Editing a minibinder against a bacterial nucleotidyltransferase

Our target is a bacterial nucleotidyltransferase: MAGDQPSPLDTASAQVLRELAVRYGVRDIRVFGSRSRGDARPDSDLDLLVRVDYERGVGRRLVRFCLEASRLLGLRVDVVTERSLDPTLHARILREARALP

We start from this minibinder: MSKKKEYVVEERKVKGPIQSMRDLLDIGLKMLKAAGIEVDENDLPPMAIDFDPKTKTYYVTASVTEQ

Every structure and binding outcome here is a computed prediction, and nothing has been measured at the bench.

Following the edits of phenylalanine 51 to tyrosine and tyrosine 58 to valine, the binder is predicted to bind less tightly than the starting design, our baseline. Both original rings rest on the target's Ser84, and binder Tyr58 also hydrogen-bonds to it. The variant has no reliable placement, so we cannot see which edit does the damage.

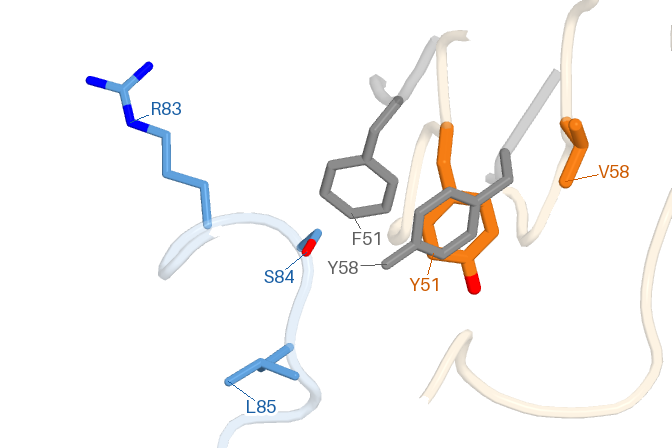
Phenylalanine 51 to tyrosine and tyrosine 58 to valine, with old side chains gray, new ones orange, and target Arg83, Ser84 and Leu85 blue. In every panel, a dashed line is a polar contact in that particular model; the text counts only contacts that most of the models share.

Introducing leucine 25 to glutamate and alanine 48 to methionine is expected to lower binding sharply. Leu25, on the binder's first helix, lies against target Val63 and Cys66, while binder Ala48 only grazes the surface. A charge on that nonpolar patch is probably costly, though no convincing complex emerges to show it.

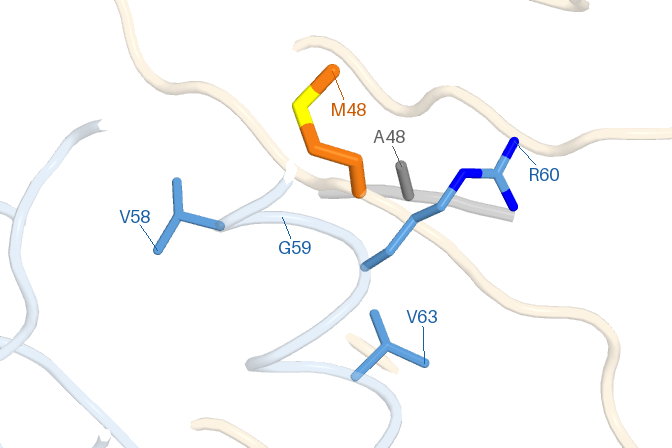
Alanine 48 to methionine, near target Gly59, Arg60 and Val63.

With isoleucine 18 to valine and leucine 25 to phenylalanine in place, the modelled binder appears to underperform the baseline. Binder Ile18 makes little contact to begin with, and position 25 stays nonpolar, yet the pose becomes uncertain. Perhaps a ring fits poorly against target Val63.

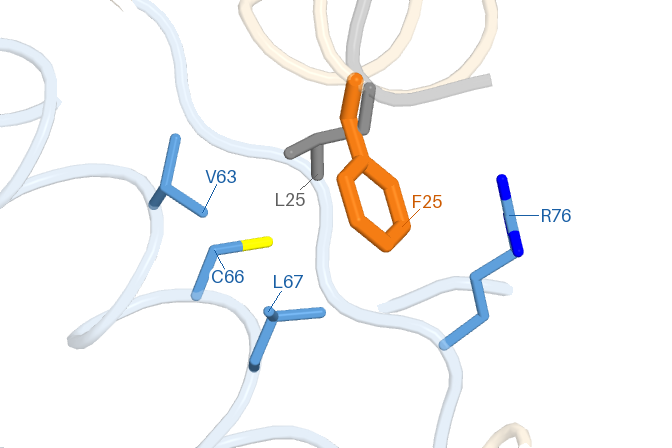
Leucine 25 to phenylalanine, near target Val63, Cys66 and Leu67.

Following tyrosine 58 to leucine and serine 63 to valine, both in its third strand, the binder is predicted to bind about as tightly as the baseline. It sits differently: Leu58 gives up the hold on target Ser84, while the new valine meets target Val63 and Leu67. Loss and gain may cancel, and we keep the baseline.

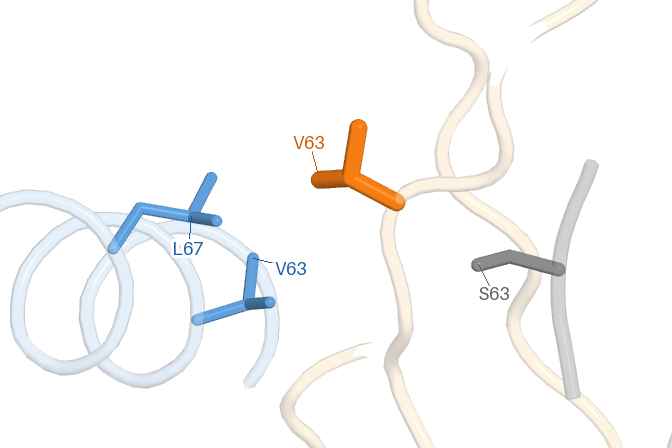
Serine 63 to valine, near the target's Val63 and Leu67.

Introducing aspartate 26 to serine and methionine 47 to alanine lowers predicted binding. Binder Asp26 only brushes target Arg76, and binder Met47 skims target Arg60 and Val63. Such faint contacts do not explain why this variant lacks a dependable pose.

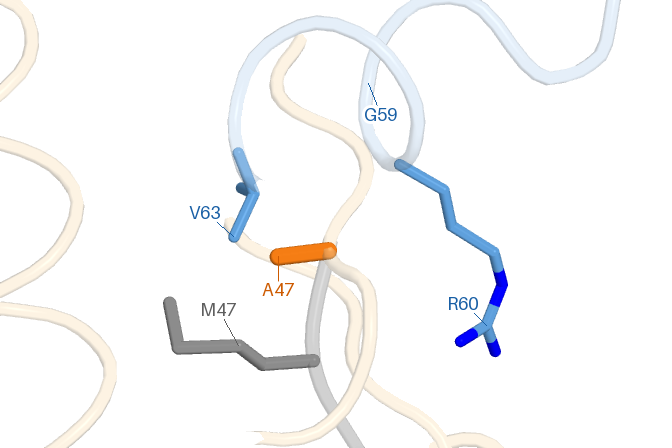
Methionine 47 to alanine, near target Gly59, Arg60 and Val63.

With serine 20 to arginine and aspartate 50 to histidine in place, the binder is expected to fall short of the baseline. Its Ser20 hydrogen-bonds to target Asp78, and its Asp50 to the backbone of target Gly59. The variant cannot be placed with confidence. Arginine could in principle pair with Asp78, but these sites may need shorter side chains.

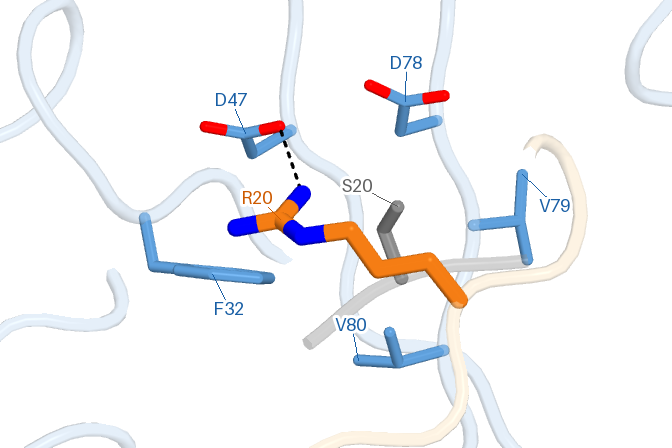
Serine 20 to arginine, near target Asp47, Asp78 and Val80.

Following proline 17 to phenylalanine and glutamine 19 to alanine, predicted binding stays about the same. This binder loop lets go of target Asp86 and the pose shifts. Binder Leu44 gains packing on target Arg60 and Val63 while other packing is lost, apparently an even trade, and the baseline stands.

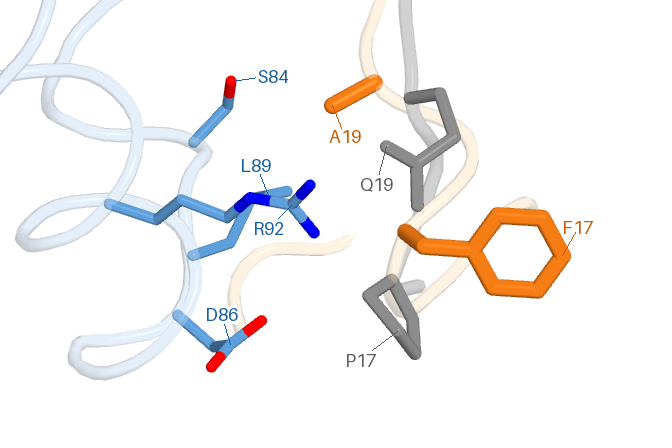
Proline 17 to phenylalanine and glutamine 19 to alanine, near target Ser84, Asp86 and Leu89.

Introducing methionine 21 to arginine and lysine 56 to glutamate is predicted to weaken binding. Binder Met21 nestles against target Leu62 and Val79, whereas binder Lys56 hardly reaches the target. No clear pose survives, and the likelier cause is a charge forced into that hydrophobic site.

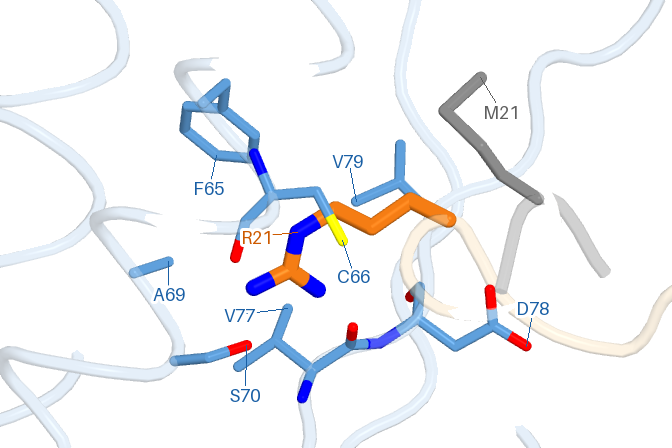
Methionine 21 to arginine, near target Phe65, Cys66 and Val79.

With isoleucine 18 to leucine and methionine 47 to leucine in place, the modelled binder appears to outbind the baseline. Both positions go from glancing contact to steady engagement: Leu18 packs against target Leu89, and the backbone of Leu47 hydrogen-bonds to target Arg60. Binder Ile49 also gains a backbone-to-backbone bond with target Gly59, though some contacts elsewhere lapse. The new shapes may seat the binder better, and we carry both edits forward.

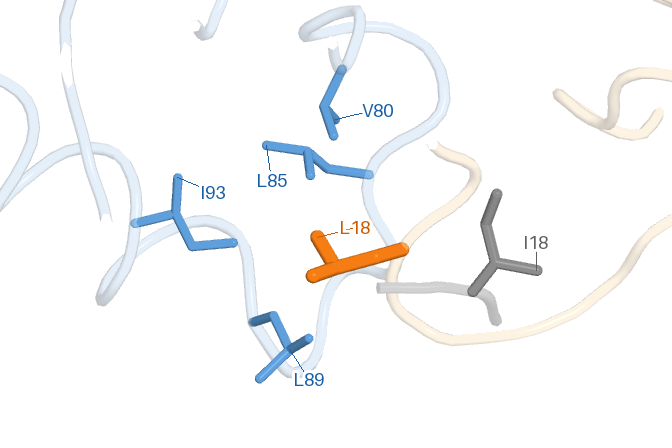
Isoleucine 18 to leucine, near target Val80, Leu85, Leu89 and Ile93.

Following serine 20 to phenylalanine and phenylalanine 51 to valine, the binder is predicted to bind far less tightly than this new baseline. One edit removes the hydroxyl that bonds to target Asp78, and the other removes the ring lying against target Tyr54, Arg83 and Ser84. Either could explain why no trustworthy pose remains.

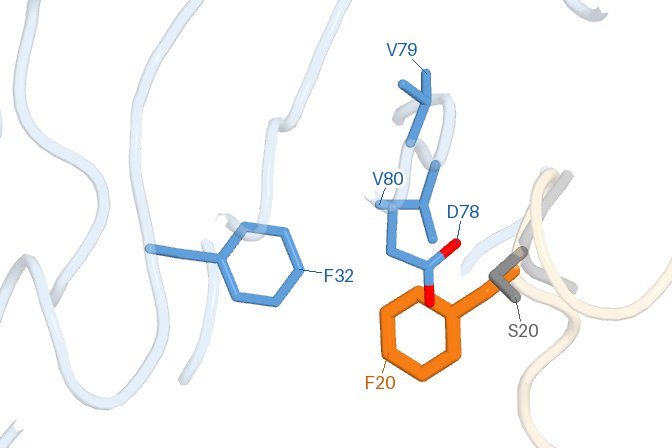
Serine 20 to phenylalanine, near target Phe32, Asp78 and Val80.

Introducing tyrosine 58 to tryptophan is expected to raise binding. In the baseline, the tyrosine hydrogen-bonds to target Thr81 and rests on Ser84. Tryptophan gives up that bond, keeps Ser84 and reaches target Tyr54, which suggests that a broader aromatic face is worth more here than a hydroxyl. Made alone, this edit earns the credit, and it joins the baseline.

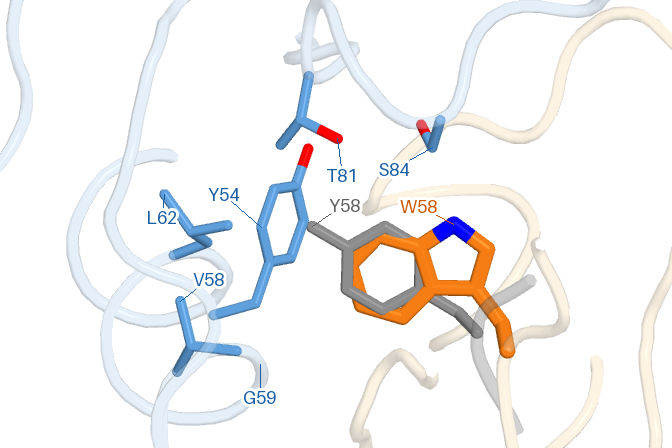
Tyrosine 58 to tryptophan, near target Tyr54, Thr81 and Ser84.

With glutamine 19 to valine and proline 45 to aspartate in place, the binder is predicted to outbind the baseline. Its position 19 remains at the fringe of the interface. Asp45, in a binder loop, keeps the proline's backbone hydrogen bond to target Arg60 and adds a salt bridge with target Arg64. That charge pair is a plausible reason, but the edits arrive together, and we keep both.

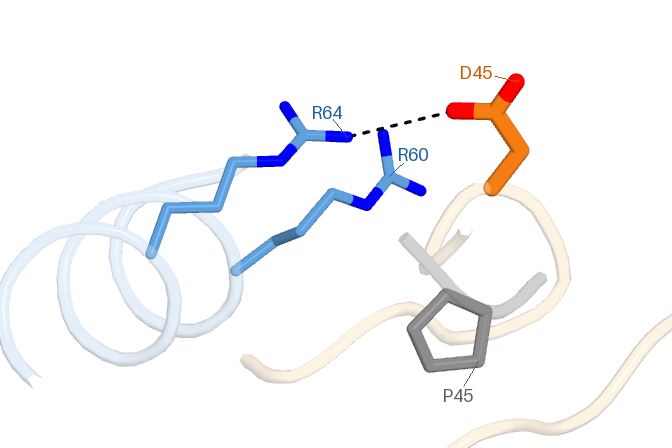
Proline 45 to aspartate, near target Arg60 and Arg64.

Following serine 20 to threonine and aspartate 23 to lysine, the binder is expected to bind about as tightly as the baseline. Threonine preserves the hydrogen bond to target Asp78 and adds packing there and on Val80. Binder position 23 has no lasting contact with either charge. Neither edit is kept.

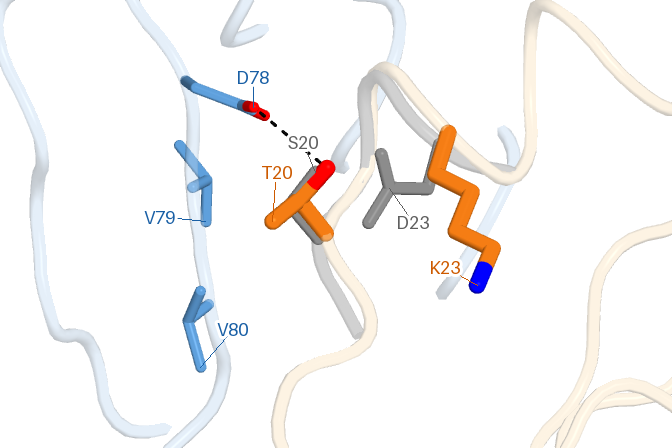
Serine 20 to threonine and aspartate 23 to lysine, with target Asp78, Val79 and Val80.

Introducing valine 39 to lysine and valine 64 to alanine leaves predicted binding essentially intact. Neither binder position engages the target before or after, and the baseline stays.

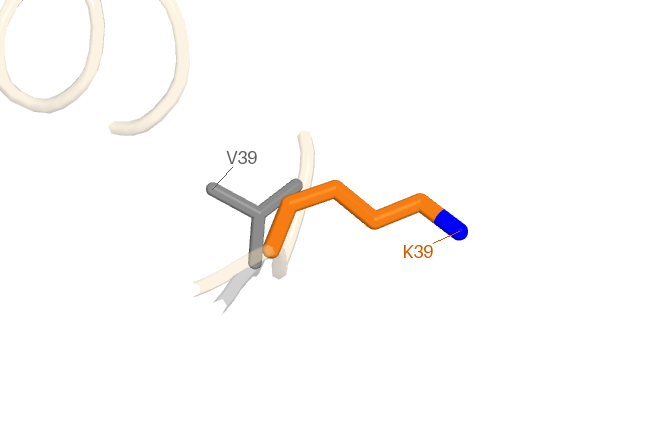
Valine 39 to lysine, with no target residue close enough to draw.

With serine 20 to threonine and valine 39 to lysine combined, the modelled binder appears to match the baseline. Thr20 again bonds to target Asp78 and touches Val80, while the lysine stays clear. The extra methyl group seems tolerated without adding much, so we leave both edits behind.

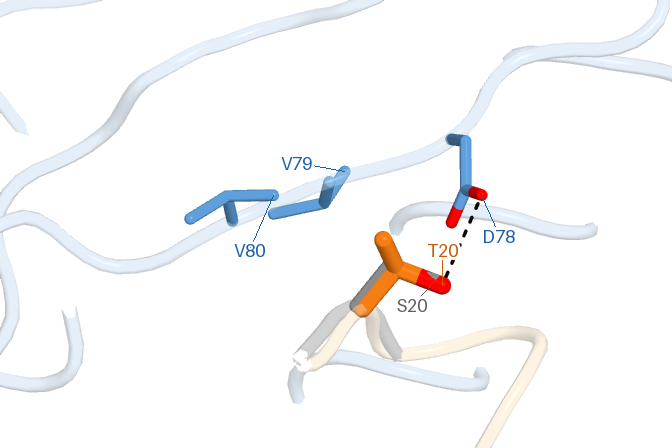
Serine 20 to threonine, near target Asp78, Val79 and Val80.

Following aspartate 26 to glutamate and methionine 31 to isoleucine, predicted binding is about unchanged. Both positions lie on the binder's first helix, with no steady target contact in either form. The baseline holds.

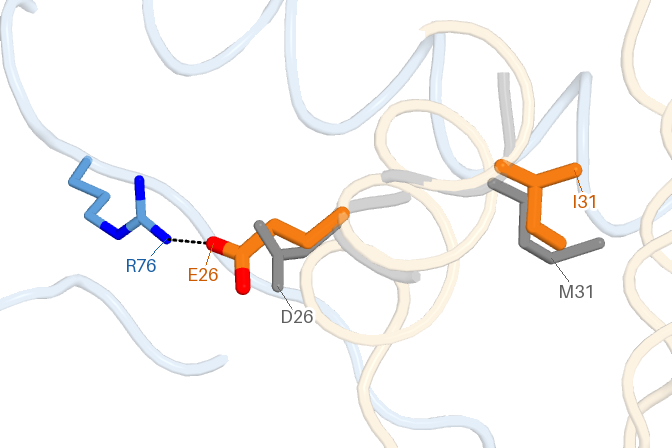
Aspartate 26 to glutamate and methionine 31 to isoleucine, with target Arg76.

Introducing aspartate 45 to asparagine and aspartate 50 to serine is predicted to lower binding greatly. The salt bridge to target Arg64 disappears and the pose shifts. Binder position 50 leaves the backbone of target Gly57 to bond with Arg76 and Asp78, and binder Ile49 loses its backbone bond to target Gly59. One or both aspartates probably help keep this stretch aligned.

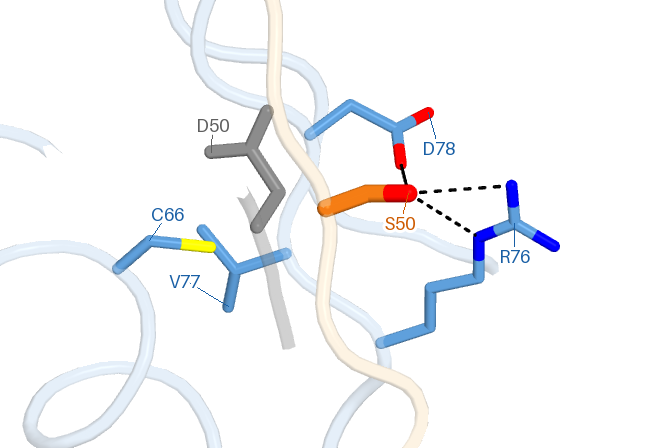
Aspartate 50 to serine, near target Arg76 and Asp78.

With aspartate 26 to glutamate alone in place, the binder is expected to roughly match the baseline. Neither acid holds on to the target. Binder Leu18 loses its packing on target Leu89 at no evident cost, and the edit is not kept.

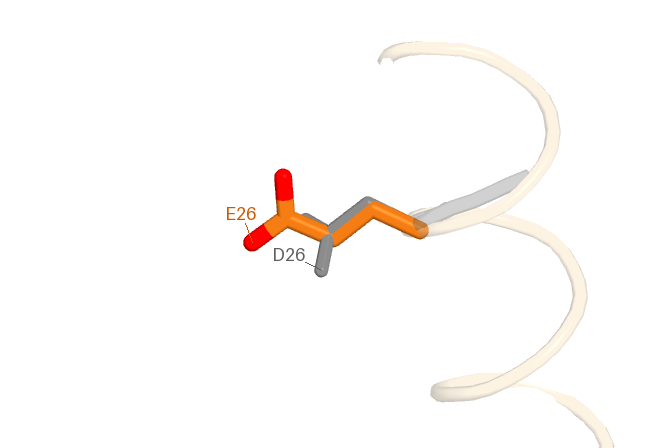
Aspartate 26 to glutamate, with no target residue close enough to draw.

The best design therefore carries Leu18, Val19, Asp45, Leu47 and Trp58. Its interface is modelled with confidence, and it is predicted to bind far better than the starting design.

Here is its sequence: MSKKKEYVVEERKVKGPLVSMRDLLDIGLKMLKAAGIEVDENDLDPLAIDFDPKTKTWYVTASVTEQ

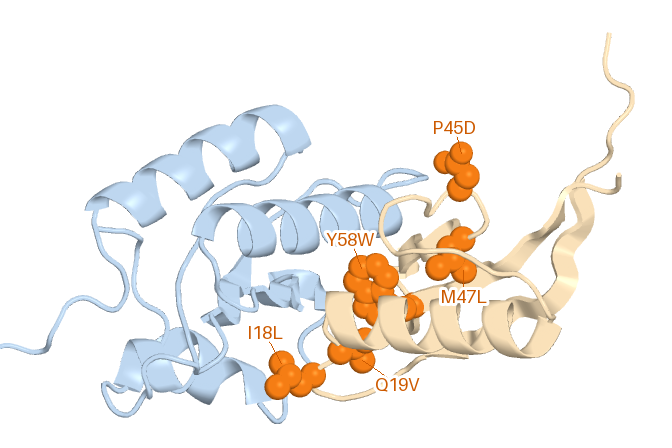
The whole final complex, with the target pale blue, the binder pale orange and the side chains that differ from the start as orange spheres.

So what does this target want? On the binder's first helix, the predictions favor nonpolar side chains: Met21 against target Leu62, Cys66 and Val79, and Leu25 against target Val63 and Leu67. Beside them, they favor a small hydroxyl at position 20, serine or threonine, for target Asp78. Binder Arg22 also bonds to this region, though no variant tests it.

On the binder's strands, they favor the aromatic faces of Phe51 and Trp58 around target Tyr54 and Ser84. They also favor the pair of leucines at 18 and 47, an aspartate at 45 facing target Arg64, and another at 50 for the backbone of target Gly57, with binder backbone bonds to target Gly59 and Arg60 in between.

The predictions argue against charges at binder positions 21 and 25, bulk at 20, replacing Phe51 and removing those two aspartates. These warnings all rest on paired edits, so they are less certain than the preference for tryptophan at 58.